A glutamate on a beta strand stood out in this site, offering both its charged side chain and its backbone to a nanobody. It belonged to the target, an Immunity protein 35 domain-containing protein from Streptomyces. All structures and outcomes described here were computed predictions, plausible but never checked by experiment.

Target sequence: MTGTNPTDQIRAAAELLRALATAASTDETGRPTARWYFTEHGRHDSGYLYAANPTGPGARILRGGSSGPHGRGLRPHLAARHGEYIAAMDPTVGFALAAWLDSAVEDAGQVGPDPHALAVARQILDQETER

Starting nanobody: QVQLVESGGGLVQAGGSLRLSCAASGSIDDLAGVGWYRQAPGKQRELVAAIYSSGNTVYGDFVKGRFTISRGNAKNTVYLQMNSLSVEDTAVYYCAAKKELRPKYYRDYWGQGTQVTVSS

Structure prediction before any mutation:
């Protein structure tokens, strides 16, 4: 059960975010996928989300579509505004954010739970805010 | 905004050599990477070779040491030297460039392609 104590919510969010970032940091073959980038392809305002080095062969993060028979499946792509935001929020940001939430937990005994850390935590946990 | 023009394609007999050129509209130093891709009829486009701003190069597995990518003396030019050509190398060869527009956001640019035909 997620705790009703604000500090417990911050701690739970940090743990969840770190677990999600860890899982997203490698693919099924163990290759690194923690750094994301977006590349426009074809028409304006759309493209693909990649993991790994942007200056070499990258792996697409979104699967499916492109494997359709006779090429009839379309490879999944994103609107540029969504793809760019997603690339900015890759697992490396997840780890940094989790570490910041950890520091907010450590400080809560002295200064109380940081209301911004609590707001972030509740969004990560998908919990209602009653204020 | 980046224009790429390929040249040097043509008909060559098996065992022969060709040198492809790619001329960019600006300096390739302003690009994250420049490379060559090829596409034969009915096949997917595949990486042949790329050279990156770091100076590092990458080759497709099928190249097996036969091709060399290099920067020209002119700052807007990249070459692909292709030796020991075989019929399986017949394809349209495309120059491609990747430019960083802003952090974590890139755009690919492609040339029109040049035909390479290897006869037995």
């Amino acid at each position: 059960m997620t705790g009703t104590n604000p500090t417990d919510q911050i701690r739970a969010a940090a743990e969840l975010l770190r677990a999600l970032a860890t899982a997203a940091s490698t693919d099924e073959t163990g290759r690194p996928t923690a750094r994301w980038y977006f590349t426009e392809h074809g028409r304006h305002d759309s493209g693909y989300l990649y993991a790994a080095n942007p200056t070499g062969p990258g792996a697409r993060i979104l699967r499916g579509g492109s494997s359709g028979p006779h090429g009839r499946g379309l490879r999944p792509h994103l609107a540029a505004r969504h793809g760019e935001y997603i690339a900015a929020m890759d697992p490396t940001v997840g780890f940094a954010l989790a570490a910041w939430l950890d520091s907010a937990v450590e400080d809560a005994g002295q200064v109380g739970p940081d209301p911004h850390a609590l707001a972030v935590a509740r969004q990560i946990l998908d919990q209602e805010t009653e204020r | 905004q980046v224009q790429l023009v390929e040249s040097g394609g043509g008909l060559v007999q098996a065992g022969g050599s060709l040198r492809l050129s790619c001329a960019a509209s600006g300096s390739i130093d302003d690009l994250a990477g420049v490379g060559w891709y090829r596409q034969a009829p009915g096949k997917q486009r595949e990486l042949v070779a790329a050279i990156y701003s770091s100076g590092n190069t990458v080759y497709g597995d099928f190249v097996k040491g036969r091709f060399t990518i290099s920067r020209g003396n002119a700052k807007n030019t990249v070459y692909l030297q292709m030796n020991s050509l075989s019929v399986e190398d017949t394809a349209v060869y495309y120059c491609a460039a990747k430019k960083e527009l802003r952090p974590k956001y890139y755009r690919d640019y492609w040339g029109q392609g040049t035909q390479v035909t290897v006869s037995s």

Numbering ran sequentially along each chain, not by an antibody scheme. The binder's CDR3 loop paired its backbone with the target strand at F38 and that glutamate, E40, while CDR2 rested against the target loop at T55 and G56. Every swap was made in the binder, on the best design so far, called the parent sequence.

The first design combined A32K, Y52F and R107G. A32 had grazed target T55, Y52 had leaned on target T55 and G56, and R107 had formed a salt bridge with target E40. Predicted binding was far weaker, and no reliable pose emerged. Losing the salt bridge and loosening CDR3 with glycine may have contributed.

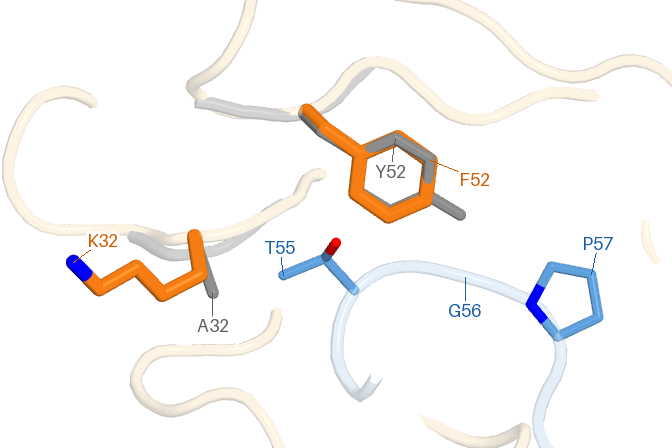
Y52F and A32K overlaid on the parent pose near target T55, G56 and P57, with old side chains gray, new ones orange and target residues blue. Throughout, dashed lines are the polar contacts of just the one model drawn; the discussion ignores those that don't recur across predictions.

Next came K98N, K104N and Y105K. K98 had only brushed the target, K104 had paired with target D90, and Y105 had nestled among target F38, E40, A80 and E84, hydrogen bonding to E40. Predicted affinity decreased sharply, leaving the binder's placement uncertain. Neutral asparagine probably could not replace the charge pair, nor lysine the broad ring.

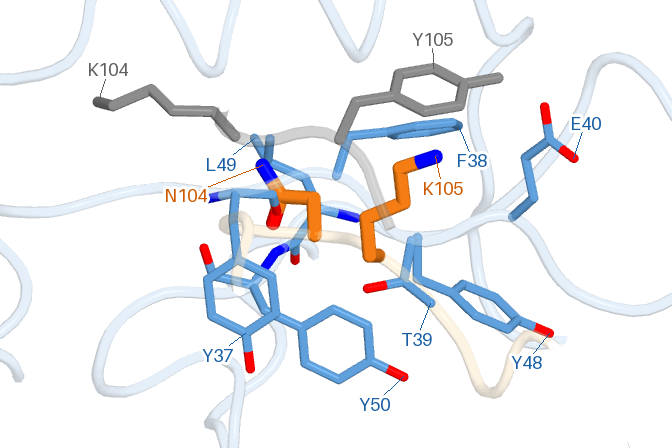
K104N and Y105K overlaid on the parent pose near target Y37, F38 and E40.

Y105R and Y106W changed that tyrosine and its neighbor, which had lain against target Y37, T39 and P54 while bonding through its backbone to the strand. The design was predicted to bind more weakly. W106 kept those contacts, and R105 formed salt bridges with target E40 and E84 but left F38 and A80. The new charge pairs apparently did not repay the lost aromatic packing.

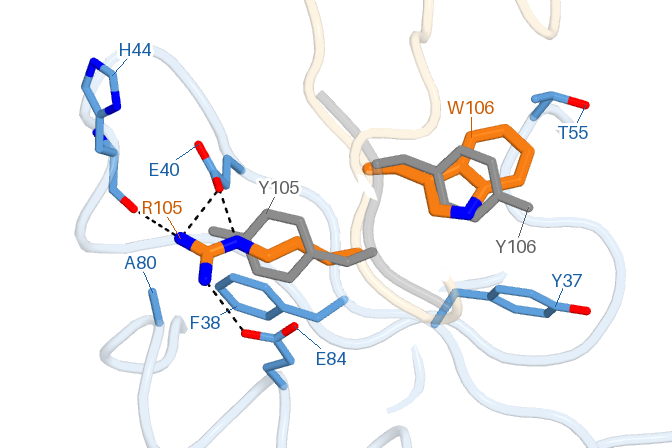
Y105R and Y106W beside target Y37, F38, E40 and E84.

Y105T and Y106V replaced the same rings, which had flanked the target strand, with beta-branched residues. The pair was predicted to be very damaging. No dependable pose was found, perhaps because these side chains were too short to cover the same surface.

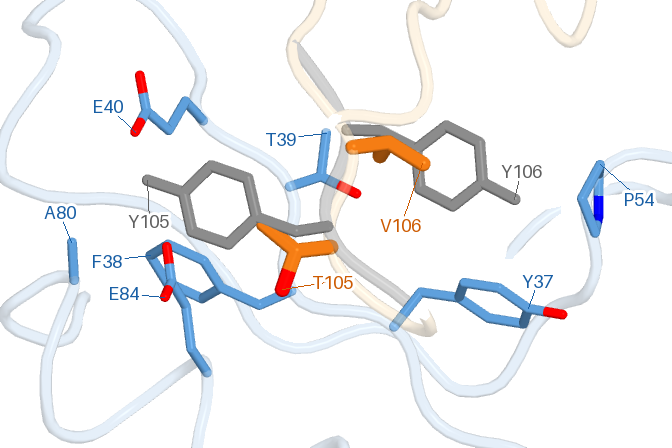
Y105T and Y106V with target Y37, F38, E40 and A80.

Another design carried K98M, Y106R and R107Y. K98 and Y106 had sat by target T39 and P54, and R107 had paired with target E40. Predicted binding was much weaker, with no trustworthy arrangement. Exchanging the ring and the positive charge plausibly separated each from its partners.

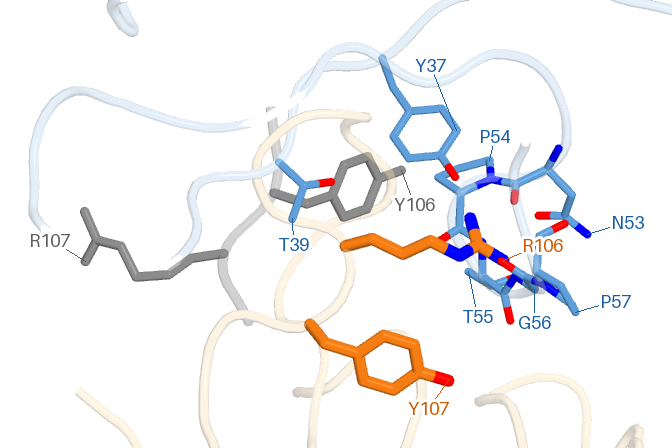
Y106R and R107Y overlaid on the parent pose near target Y37, T39 and P54.

Y105S, Y106F and D108K altered both strand-flanking tyrosines and an aspartate that had hydrogen bonded to target H41. They were predicted to destabilize the complex greatly, and the pose was unresolved. Since phenylalanine kept its ring, the small serine or the charge reversal seemed the likelier cause.

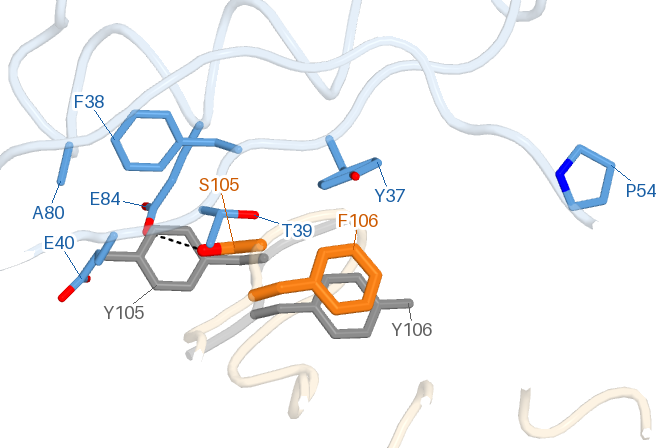
Y105S and Y106F beside target Y37, F38, E40 and E84.

Y106F was also tried with A32D and R102G. Y106 had covered target Y37 and T39, A32 had skimmed target T55, and R102 had formed a salt bridge with target E84. Predicted affinity decreased. F106 preserved the tyrosine's contacts, but neither D32 nor G102 held the target, and the binder shifted. The missing salt bridge was a likely cost.

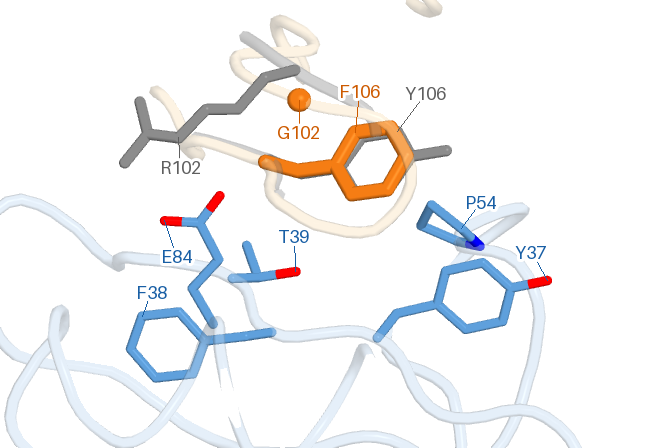
Y106F and R102G with target Y37, T39 and E84.

K98L and Y106N changed residues that had met target T39 and P54, the lysine lightly and the tyrosine closely. This design was predicted to bind far more weakly and could not be placed reliably. A small polar amide was probably a poor substitute for the ring.

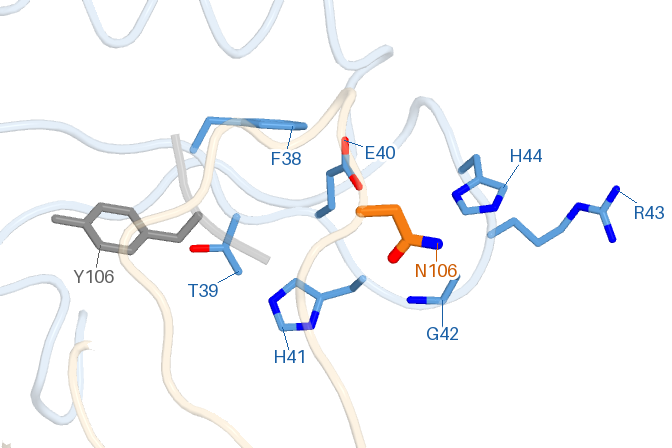
Y106N overlaid on the parent pose near target F38, T39 and E40.

R102Q, K104G and Y105H involved the partners of target E84 and D90, along with the ring against target F38. Predicted affinity fell steeply, and no clear pose remained. The lost charges, a more flexible backbone and a smaller ring could each have mattered.

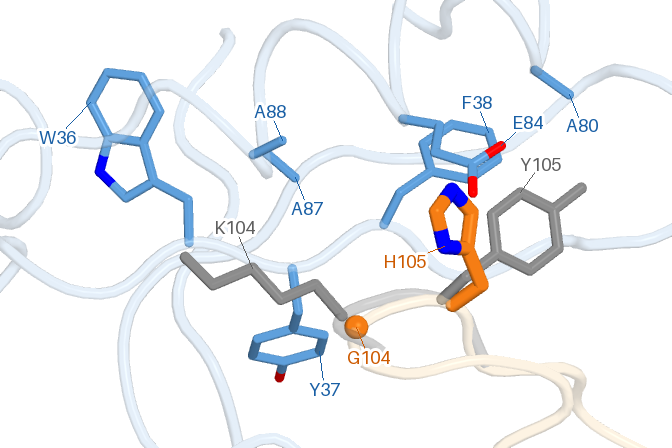
K104G and Y105H overlaid on the parent pose near target W36, F38, E84 and A87.

V58Y and Y106F paired a CDR2 position that had lacked lasting contact with the ring on target Y37, T39 and P54. Predicted binding was stronger, and this design became the parent sequence. Y58 lay against target G56 and P57, binder L47 also reached P57, and F106 kept the strand contacts while releasing P54. Aromatic rings suit the surfaces of glycine and proline, so Y58 plausibly helped, although neither swap was tested alone.

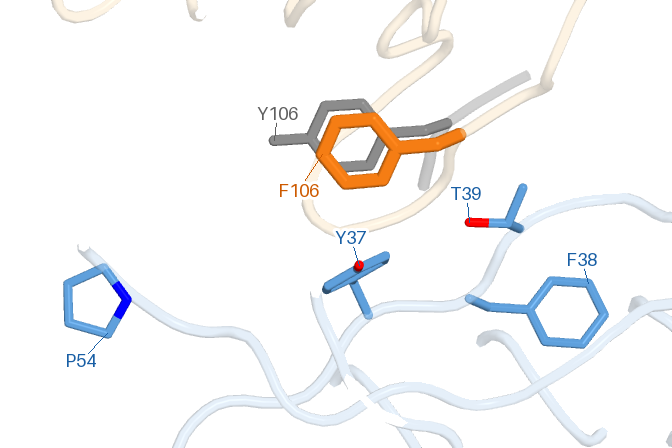
Y106F beside target Y37, F38, T39 and P54.

On the new parent sequence, Y58V and Y105R replaced the rings resting on target P57 and F38, respectively. The design was predicted to bind much more weakly. V58 only grazed P57, and R105 again bridged to target E40 and E84 without covering F38 or A80. Giving up aromatic packing on both patches likely explained the decline.

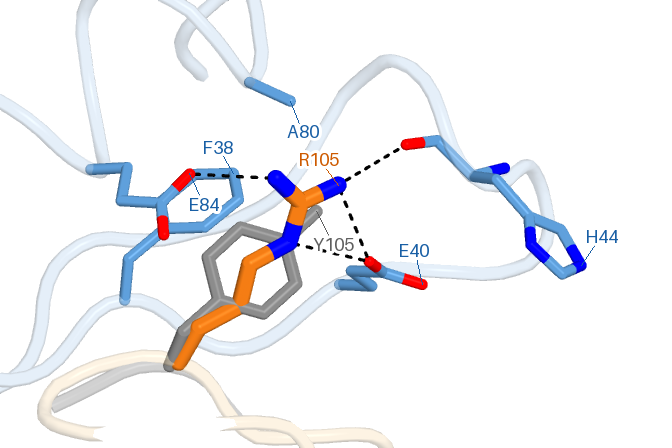
Y105R among target F38, E40, H44, A80 and E84.

Y58R, Y105W and R107N changed the same rings, on target P57 and F38, plus the arginine paired with target E40. They were predicted to be severely damaging, and gave no credible pose. Tryptophan may have been too bulky, but the lost CDR2 ring or salt bridge could equally have been responsible.

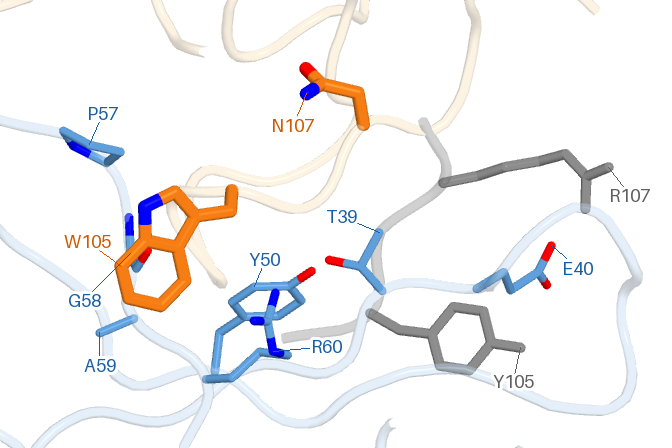
Y105W and R107N overlaid on the parent pose near target T39, E40 and Y50.

K98E, K104Y and Y105R followed. In this parent sequence K98 had hydrogen bonded to target T39, K104 had paired with target D90, and Y105 had spanned target F38 to E84. Predicted binding was far weaker, with the pose undetermined. Removing both lysines and adding an acid probably suited this acidic site poorly.

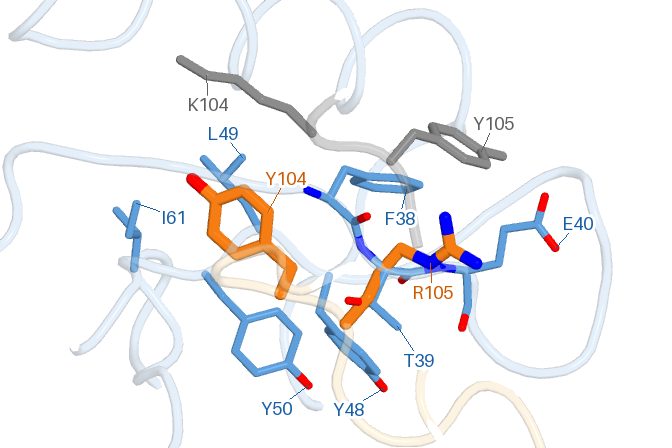
K104Y and Y105R overlaid on the parent pose near target F38, E40 and Y50.

N56R and D108E lengthened residues that had brushed target P54 and rested on target T39, respectively. The swaps were predicted to destabilize the complex substantially. R56 hydrogen bonded to target T55 and E108 to target H41, while binder Y58 lost target G56 and binder K104 lost target Y37. The new bonds may have come at the expense of existing packing.

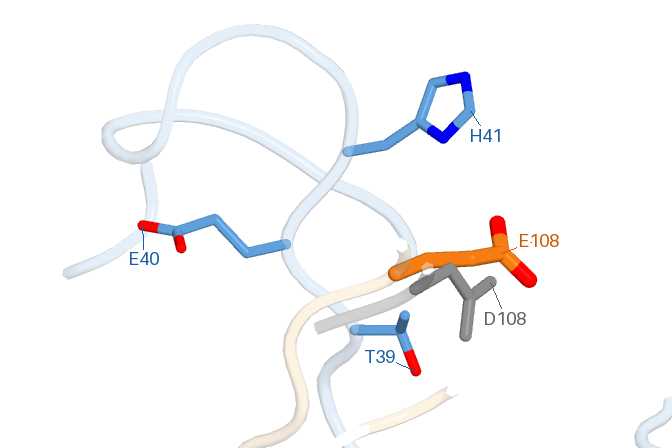
D108E beside target T39, E40 and H41.

D108E was then combined with E100R. D108 had touched target T39, whereas E100 had no regular partner. Predicted affinity decreased. E108 bonded to target H41 and the backbone of E40, and R100 stayed unengaged. The binder shifted, possibly at a cost, since its Y58 lost packing against target G56 and its R107 against target E40.

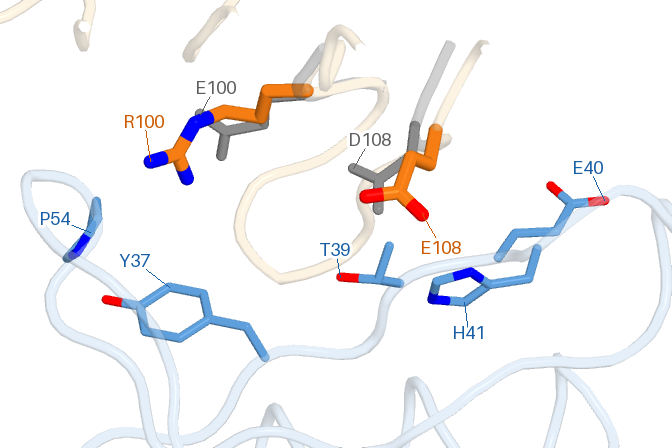
D108E and E100R with target T39, E40, H41 and P54.

G33E, E100R and D108E repeated that pair with a CDR1 swap; of the old residues, only D108 had steadily touched the target, at T39. The combination was predicted to be advantageous and became the parent sequence. E108 bonded to target H41 and the E40 backbone while also resting on T39, and neither E33 nor R100 made lasting contact. Only G33E distinguished this design from the previous one, so it made the difference in this background. Direct contacts did not explain why, although replacing glycine might have steadied the binder's loops.

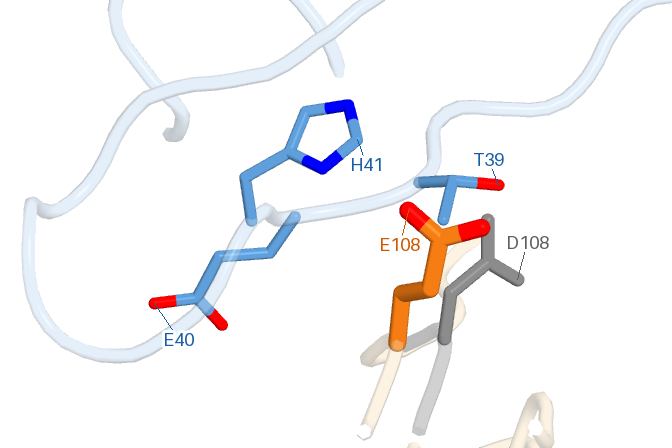
D108E with target T39, E40 and H41.

K104F and Y105R replaced the lysine that had bonded to target D90 and the W36 backbone, and the tyrosine against target F38 and A80. Predicted binding was weaker. F104 kept its backbone bond to target F38 and lay on target A87 and A88, while R105 again paired with target E40 and E84. These contacts seemingly fell short of the lysine's polar bonds and the tyrosine's packing.

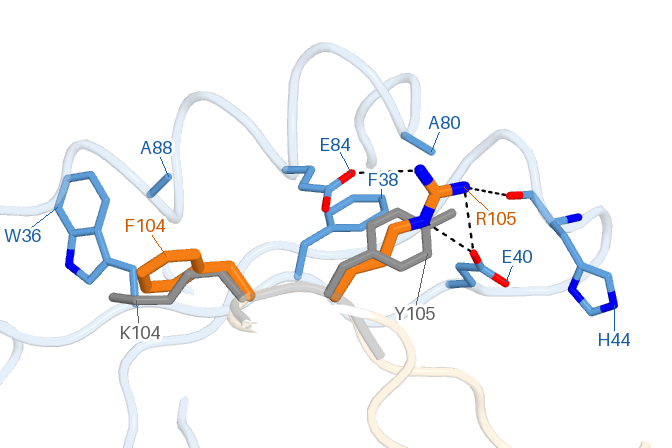
K104F and Y105R among target W36, F38, E40, E84 and A88.

R102K and F106P changed the partner of target E84 and the residue whose backbone had bonded to target F38 and E40. Predicted affinity decreased greatly. The binder adopted a different pose, with P106 against target R11 and K102 scarcely reaching the target. Proline lacks a backbone amide hydrogen, so it probably broke the strand pairing as well as removing the aromatic ring.

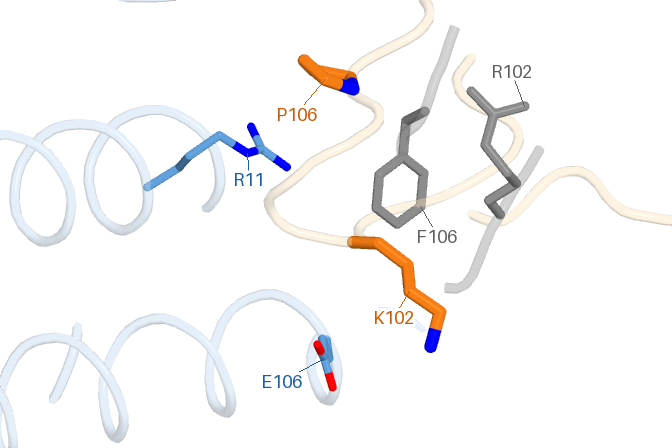
F106P and R102K near target R11 and E106, with the parent binder overlaid on the new pose.

The best design overall carried G33E, V58Y, E100R, Y106F and D108E. It was predicted to bind far more tightly than the starting nanobody, with a confidently modelled interface.

Its sequence: QVQLVESGGGLVQAGGSLRLSCAASGSIDDLAEVGWYRQAPGKQRELVAAIYSSGNTYYGDFVKGRFTISRGNAKNTVYLQMNSLSVEDTAVYYCAAKKRLRPKYFREYWGQGTQVTVSS

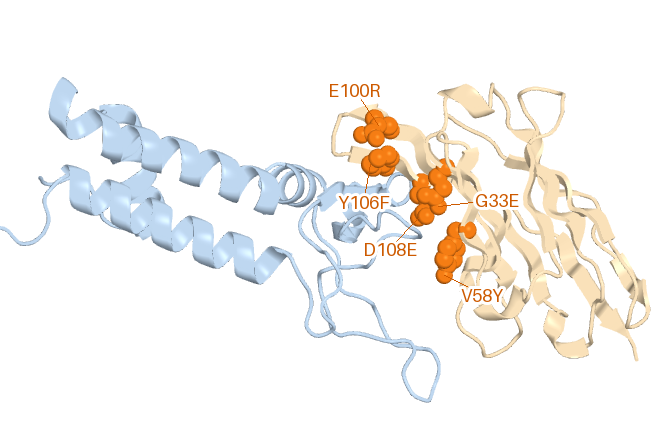
The whole complex, with the target pale blue, the binder pale orange and the swapped side chains as orange spheres.

The predictions favored a binder whose CDR3 backbone, at positions 104, 106 and 108, paired with target F38 and E40. They preferred tyrosine at binder position 105 and an aromatic ring at 106, where phenylalanine sufficed. Around these, binder R102, K104 and R107 supplied positive charges for target E84, D90 and E40, respectively, and an acidic residue at 108 could reach target H41. Tyrosine at binder position 58 extended the interface onto target G56 and P57, while binder R100 and E108 were favored only alongside E33.

Because swaps always came in groups, single causes remained inferences. Still, the predictions argued against replacing binder Y105, even with an arginine that gained salt bridges, against removing the positive charges facing the target's acids, and against any nonaromatic residue, including proline, at binder position 106.